# Shaping a nanobody interface against an ABM domain-containing protein

The target is an ABM domain-containing protein, or possibly one domain of it: MINIVAKITPNAALFTECKGRLQQMLQPTLAEPGCIRFELYEDLDQQCLFLIEKFASQAALDEHYQQPYVKEVFAFYESALALPVEINKLHMI

The starting nanobody, numbered sequentially along its chain, is: DVQLVESGGGLVQPGGSLRLSCAASGFTSSVYFMGWFRQAPGKEREFIGTIELNDGRIWYAVSEKGRFTISRDNSKNTLYLQMNSLRPEDTAVYYCARSLFSDLSGRLAYWGQGTLVTVSS

Here is the predicted structure of the unmutated complex.
């Protein structure tokens, strides 16, 4: 089980586009056999986005990263972020 | 074009210290993490730690137990890994990496050819 909280901080001018691209990624990600949880949240005060993710294994996460819809979002990140993506891998207590 | 060149590896006795360097070039932005991972023969890559280039925050793998320190020289665009109290288990090829992701996810990471560290008496 892999639990992730990702913080995405896009450039302000690209916030709405970034949100839309992440929203479009939700349904295909949730359809992946190894995806257990994949939820998108926004913090309007700080103009950043959070993904709350759970995957069955590292192999399942690696498969997710190979999907074309994920690669398109990562390509968009290369020119659209104000800060790099902060990844926190977590254990439930 | 990002280019990362690791140096400073070599043979060191158990209990010794070594400082690795990573010369980075081709950066057009500071919206990335840089850091270190290592790979011993027949083992999976092991995350060591990262620094966020924009604000200087540093994250370490828990397994390092405070023996390794990441630092940088912004004026020379160089990342360092100071390794102390080295053990034979630290023998590996050490890689400098750059990624959009704080855990140096391999899909979007660039890394160099690595520098070999051998800890042996």
């Amino acid at each position: 089980m892999i639990n992730i909280v990702a913080k995405i901080t896009p450039n302000a001018a690209l916030f709405t586009e970034c949100k839309g691209r992440l929203q479009q990624m939700l349904q295909p990600t949730l359809a992946e056999p190894g995806c257990i949880r994949f939820e998108l949240y926004e913090d309007l005060d700080q103009q950043c986005l959070f993904l709350i993710e759970k995957f069955a294994s590292q192999a399942a996460l690696d498969e997710h990263y190979q999907q074309p819809y994920v690669k398109e979002v990562f390509a968009f990140y290369e020119s659209a972020l104000a800060l790099p993506v902060e990844i926190n891998k977590l254990h439930m207590i | 074009d990002v280019q990362l060149v690791e140096s400073g590896g070599g043979l060191v006795q158990p209990g010794g210290s070594l400082r690795l360097s990573c010369a980075a070039s081709g950066f057009t932005s500071s919206v990335y993490f840089m850091g270190w991972f290592r790979q011993a023969p027949g083992k999976e890559r092991e995350f060591i730690g990262t620094i966020e280039l924009n604000d200087g925050r540093i994250w370490y793998a828990v397994s390092e137990k405070g023996r390794f320190t990441i630092s940088r020289d912004n004026s020379k665009n160089t990342l360092y890994l100071q390794m102390n109290s080295l053990r034979p288990e630290d023998t590996a090829v050490y890689y400098c990496a750059r990624s959009l992701f704080s855990d140096l996810s391999g899909r979007l990471a660039y890394w160099g050819q690595g520098t070999l560290v051998t800890v042996s008496s």

All structures and effects on binding come from computer models of the interface, not from measurements.

## The CDR2 edge

The first variant carries p.Asn54Arg, changing a binder residue that only grazes target Leu83. Predicted affinity is essentially unchanged, so the starting design remains the template, the best design so far and the basis for each comparison. Arg54 forms a hydrogen bond to the backbone of target Ala82, but any benefit may be offset by the cost of ordering a long, flexible side chain.

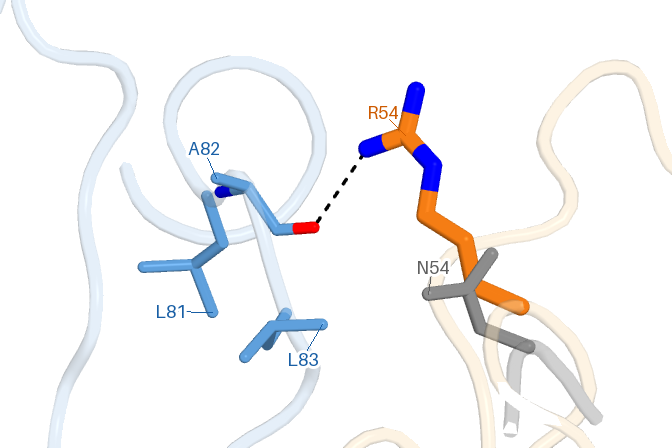
The p.Asn54Arg change, with the old side chain in gray, the new one in orange, and target Leu81, Ala82 and Leu83 in blue. Here and below, any dashes link polar atoms that lie close in one sampled model; some don't hold up in repeat predictions, and the text doesn't count them.

## CDR3 and CDR1 against the target's helices

Binder Leu100 rests against target Tyr77 and Glu78 and shares a backbone hydrogen bond with target Val85. With p.Leu100Phe, predicted affinity falls sharply, and leucine stays. The variant cannot be placed reliably on the target, but a rigid ring may be too bulky for this site.

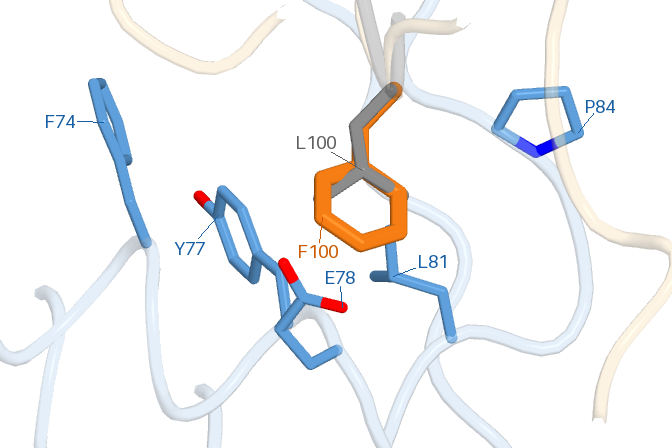
The p.Leu100Phe change beside target Phe74, Tyr77, Glu78, Leu81 and Pro84.

Next, p.Arg107Ser and p.Leu108Tyr together replace binder residues that touch target Tyr65 and Phe74, respectively. The modelled interface deteriorates greatly, and both changes are dropped. No dependable binding geometry emerges. Serine might leave a gap, or tyrosine might crowd the helical surface, but their effects cannot be separated.

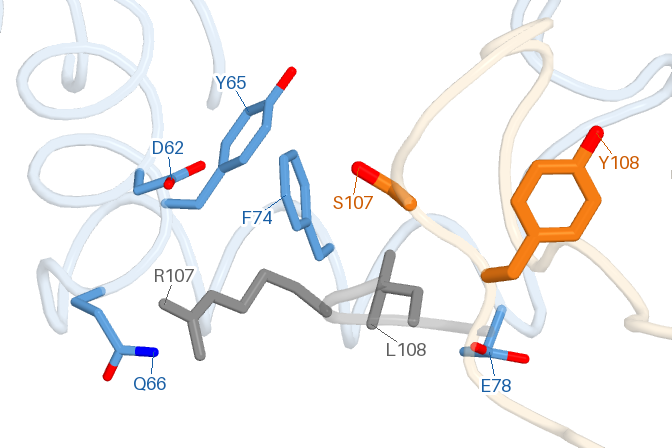
The p.Arg107Ser and p.Leu108Tyr variant laid onto the earlier pose, with target Asp62, Tyr65, Gln66, Phe74 and Glu78.

In CDR1, p.Tyr32Glu replaces a tyrosine that hydrogen-bonds to target Glu78. The change is predicted to impair binding and is not kept. Its contacts are uncertain, although trading a hydrogen-bond donor for a negative charge near another glutamate would plausibly cause repulsion.

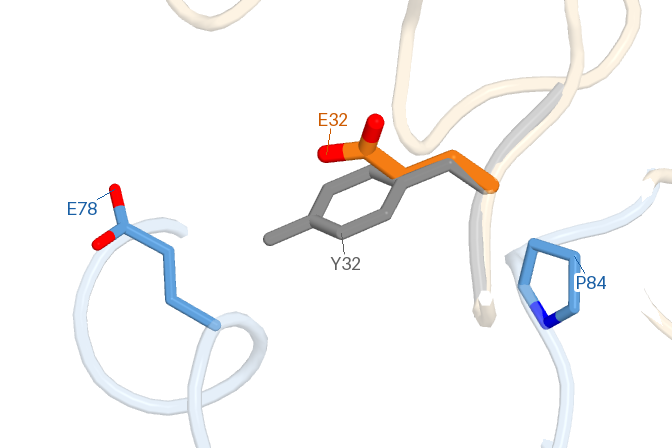
The p.Tyr32Glu change near target Glu78 and Pro84.

## The middle of CDR3

Binder Ser102 pairs its backbone with that of target Val85 and also hydrogen-bonds to the backbone of target Ile87. On introducing p.Ser102Ile, predicted affinity falls steeply, so the template keeps serine. The model offers no trustworthy placement. Isoleucine lacks a hydroxyl, however, and its branched side chain may fit poorly where the chains run so close.

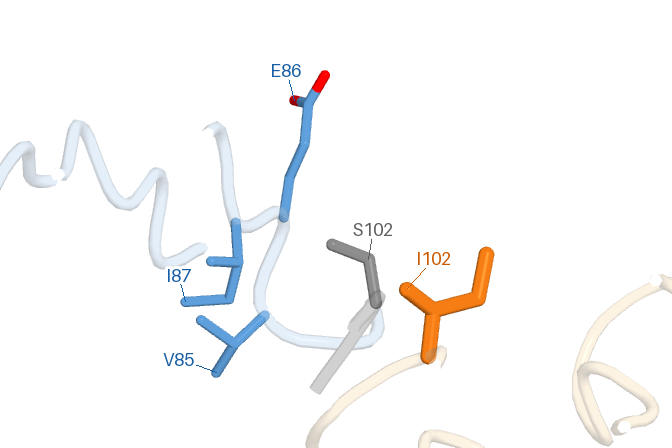
The p.Ser102Ile change alongside target Val85, Glu86 and Ile87.

The change p.Leu104Phe enlarges a binder residue that has no persistent contact with the target. Predicted affinity rises, and this variant becomes the template. Phe104 makes no lasting contact either, so the contacts do not explain the gain. An effect on the shape of CDR3 is one possibility.

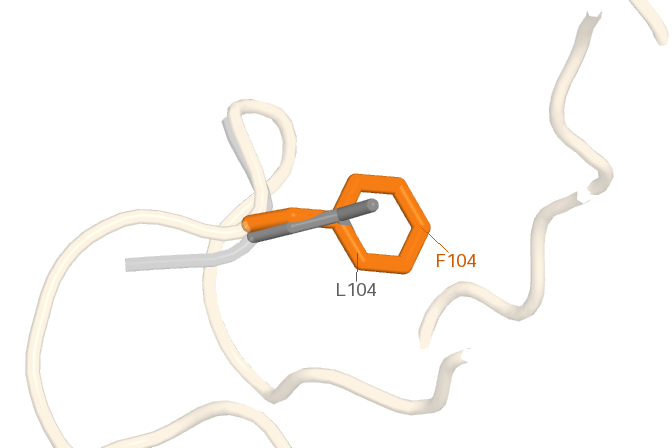
The p.Leu104Phe change, with no target residue near enough to draw.

Binder Phe101 nestles among target Phe74, Tyr77, Val85 and Ile87, and p.Phe101Glu exchanges its ring for a carboxylate. This is predicted to impair binding severely, and the template stands. Although the new arrangement is unresolved, the likely cost is lost hydrophobic packing together with a charge in largely nonpolar surroundings.

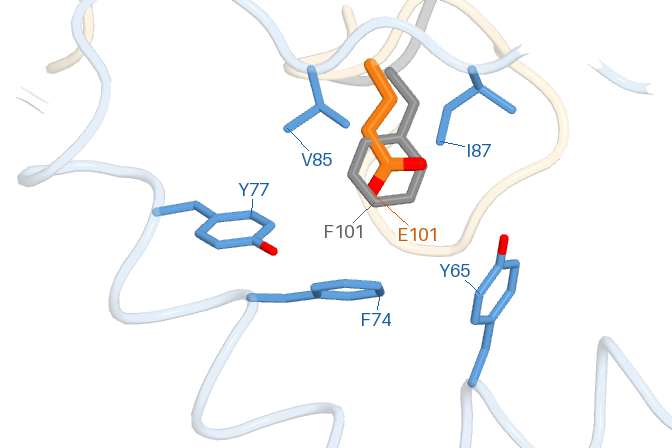
The p.Phe101Glu change among target Tyr65, Phe74, Tyr77, Val85 and Ile87.

## CDR2 and the far side of CDR3

The next variant combines p.Glu52Val, at a residue lying against target Pro84, with p.Phe104Tyr, at a residue without a stable target contact. The modelled interface improves, and both changes enter the template. Val52 still meets target Pro84, while Tyr104 remains unengaged. Elsewhere, binder Phe33 gains contact with target Val85, binder Asn54 hydrogen-bonds to the backbone of target Ala82, and binder Val31 loses touch with that alanine. Valine probably suits the nonpolar proline ring better than glutamate does, but neither change can be credited alone.

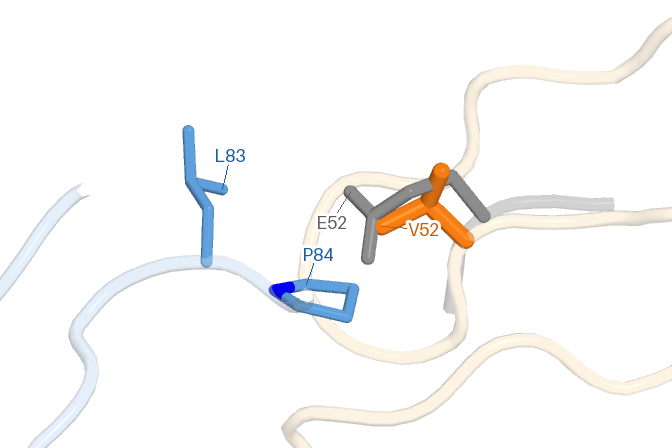
The p.Glu52Val change next to target Leu83 and Pro84.

With p.Arg107Pro, a compact ring replaces the arginine that leans on target Tyr65. The change is predicted to improve binding and is carried forward. Pro107 touches both Tyr65 and Phe74 of the target, and binder Leu100 now reaches target Leu81. Proline often sits well against aromatic rings, and it may also stiffen the loop in a useful shape.

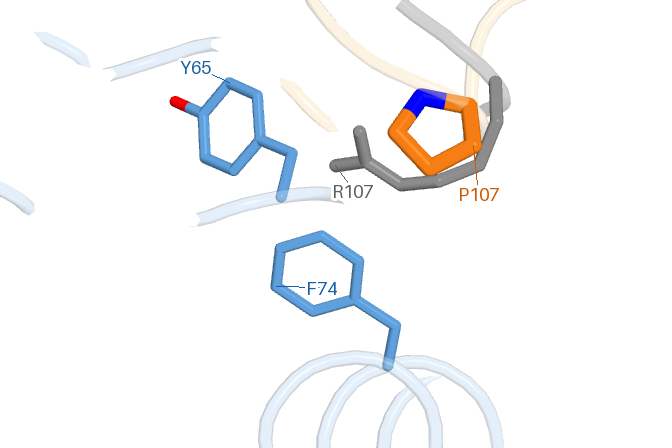
The p.Arg107Pro change with target Tyr65 and Phe74.

Binder Asp55 just brushes target Leu83, and p.Asp55Phe makes it large and hydrophobic. Predicted affinity falls, so aspartate is retained. Phe55 finds no consistent partner, although binder Ser29 gains a hydrogen bond to the backbone of target Glu78. The ring may be left exposed to solvent with no packing to compensate.

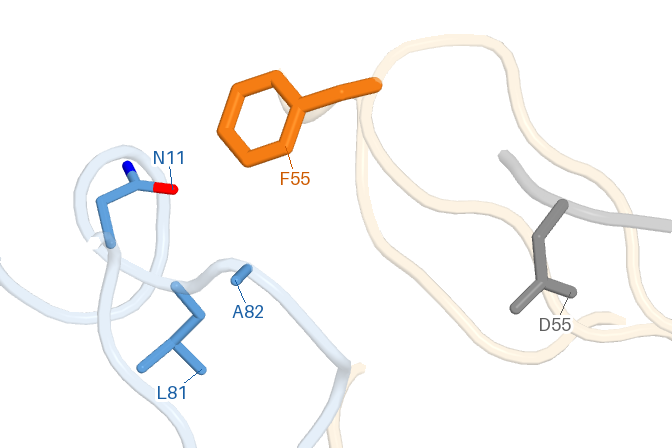
The p.Asp55Phe change, with the old binder laid onto the new pose near target Asn11, Leu81 and Ala82.

## Along the target's strand

The change p.Ser102Arg alters the binder serine that bonds to the backbones of target Val85 and Ile87. The modelled interface deteriorates markedly, and the variant is set aside. Arg102 preserves the backbone pairing with target Val85, but bonds to target Asn88 in place of Ile87. Together with the isoleucine result, this suggests that the site needs a small side chain able to hydrogen-bond to the nearby backbone.

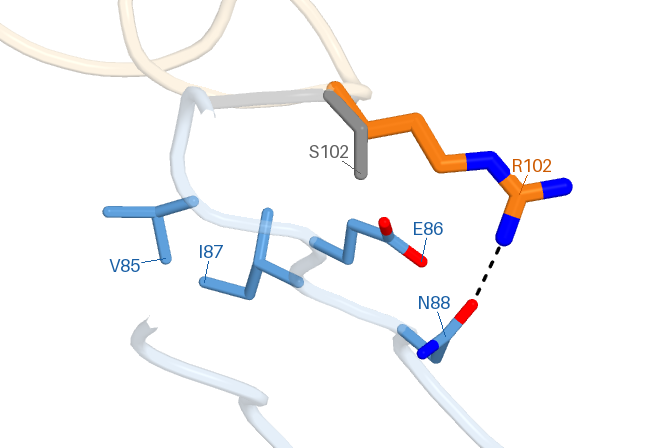
The p.Ser102Arg change alongside target Val85, Glu86, Ile87 and Asn88.

Binder Asp103 contacts target Ile87 and forms a salt bridge with target Lys89. Replacing it through p.Asp103Ile is predicted to impair binding, so the template is unaltered. Ile103 touches both target residues but cannot pair with the lysine's charge. Nonpolar contact apparently does not make up for the salt bridge.

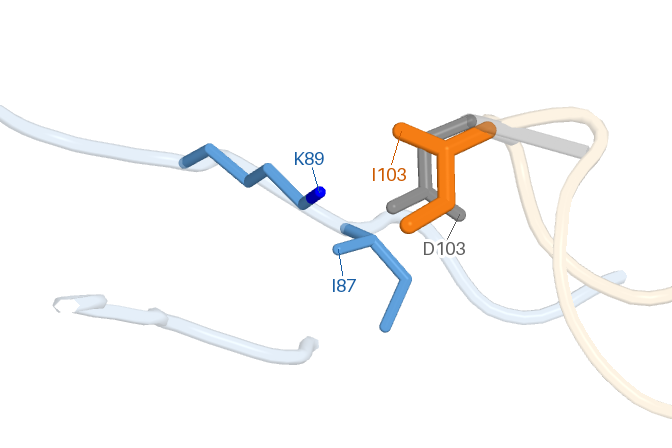
The p.Asp103Ile change beside target Ile87 and Lys89.

## The hydrophobic center and adjoining loop

Another variant joins p.Phe33Leu with p.Leu100Tyr. In the template, Phe33 covers target Pro84 and Val85, while Leu100 meets target Tyr77, Leu81 and Pro84 and pairs with the Val85 backbone. Predicted affinity falls a long way, and neither change is adopted. Leu33 keeps only target Pro84. Tyr100 holds the backbone bond but shifts its packing to target Glu78, and binder Val31 regains target Ala82. Either change could be responsible, though the earlier phenylalanine result also suggests that position 100 accommodates aromatic rings poorly.

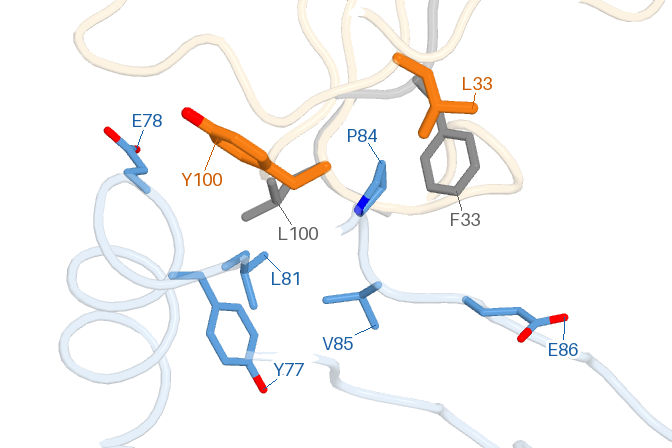
The p.Leu100Tyr and p.Phe33Leu changes with target Tyr77, Glu78, Leu81, Pro84, Val85 and Glu86.

Binder Phe101 by now touches target Tyr65, Phe74, Tyr77, Val85 and Ile87. After p.Phe101Leu, predicted affinity stays about level, and the template keeps phenylalanine. Leu101 retains these partners except Tyr77, while binder Leu108 picks up target Glu78. Set beside the glutamate result, this implies that hydrophobic character matters more here than aromaticity.

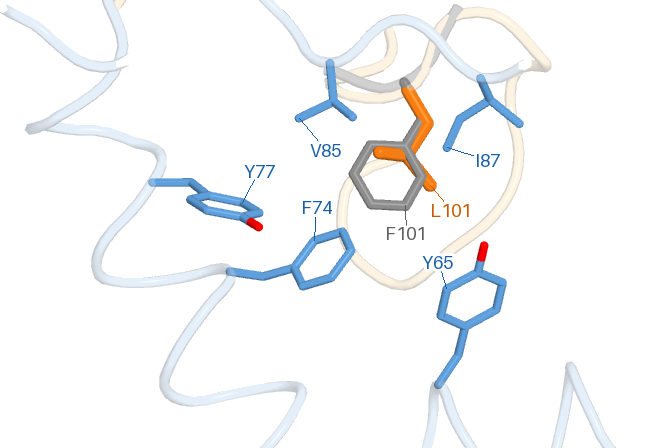
The p.Phe101Leu change among target Tyr65, Phe74, Tyr77, Val85 and Ile87.

## Hydrogen bonds to the target's backbone

In p.Ser102Pro, proline takes the place of the serine bonded to target Val85 and Ile87. The modelled interface deteriorates drastically, and serine remains. No reliable complex is obtained. Proline has neither a backbone amide hydrogen nor a hydroxyl, so it probably cannot reproduce serine's hydrogen bonding.

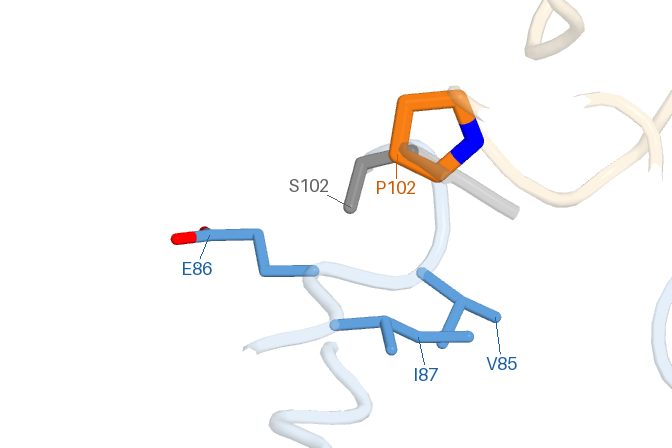
The p.Ser102Pro change near target Val85, Glu86 and Ile87.

Pairing p.Asn54Arg with p.Ser102Ile alters binder residues that bond to the target's backbone, the former at Ala82 and the latter at Val85 and Ile87. The combination is predicted to impair binding greatly and is discarded. Its contacts cannot be assigned with confidence. Ile102 is the likelier cause, since it was very damaging alone on the starting template, where Arg54 made little difference.

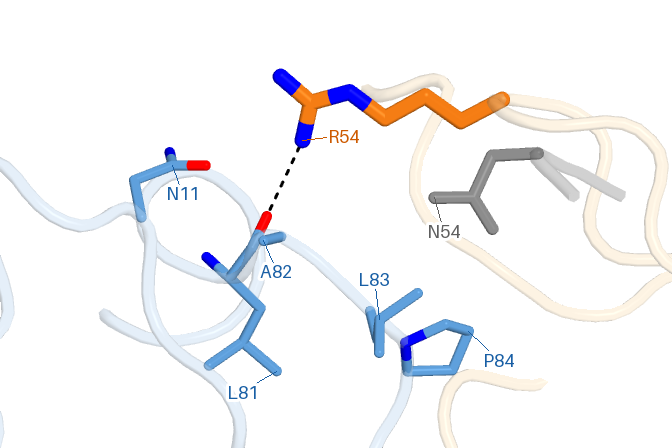
The p.Asn54Arg change with target Asn11, Leu81, Ala82, Leu83 and Pro84.

## The whole interface

The best design overall carries p.Glu52Val, p.Leu104Tyr and p.Arg107Pro. Its predicted affinity is far above that of the starting nanobody, and its interface is modelled with confidence.

Its sequence is: DVQLVESGGGLVQPGGSLRLSCAASGFTSSVYFMGWFRQAPGKEREFIGTIVLNDGRIWYAVSEKGRFTISRDNSKNTLYLQMNSLRPEDTAVYYCARSLFSDYSGPLAYWGQGTLVTVSS

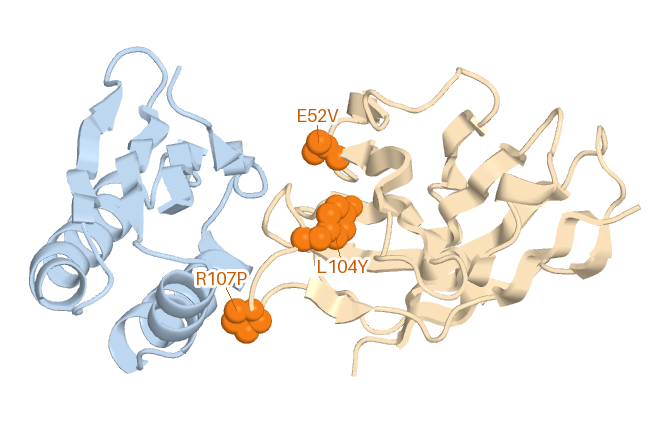
The whole final complex, with the target in pale blue, the binder in pale orange, and side chains that differ from the start as orange spheres.

The predictions favor a binder whose CDR3 pairs with the target's backbone at Val85 and Ile87 while covering the neighboring hydrophobic surface. Binder positions 100 to 103 carry this arrangement. They favor an aliphatic leucine at 100, a hydrophobic phenylalanine or leucine at 101, a small, hydrogen-bonding serine at 102, and an aspartate at 103 to pair with target Lys89.

Around this core, the models favor proline at binder position 107, against target Tyr65 and Phe74. Nonpolar binder residues Val31, Phe33 and Val52 surround target Pro84, although their individual contributions are not isolated. An aromatic residue at binder position 104 appears helpful despite lacking a stable contact.

The predictions argue against aromatic rings at binder positions 55 and 100, negative charge at 32 or 101, and loss of the salt bridge at 103. Most consistently, they favor leaving binder Ser102 in place, since isoleucine, arginine and proline there each bring a large fall in predicted affinity.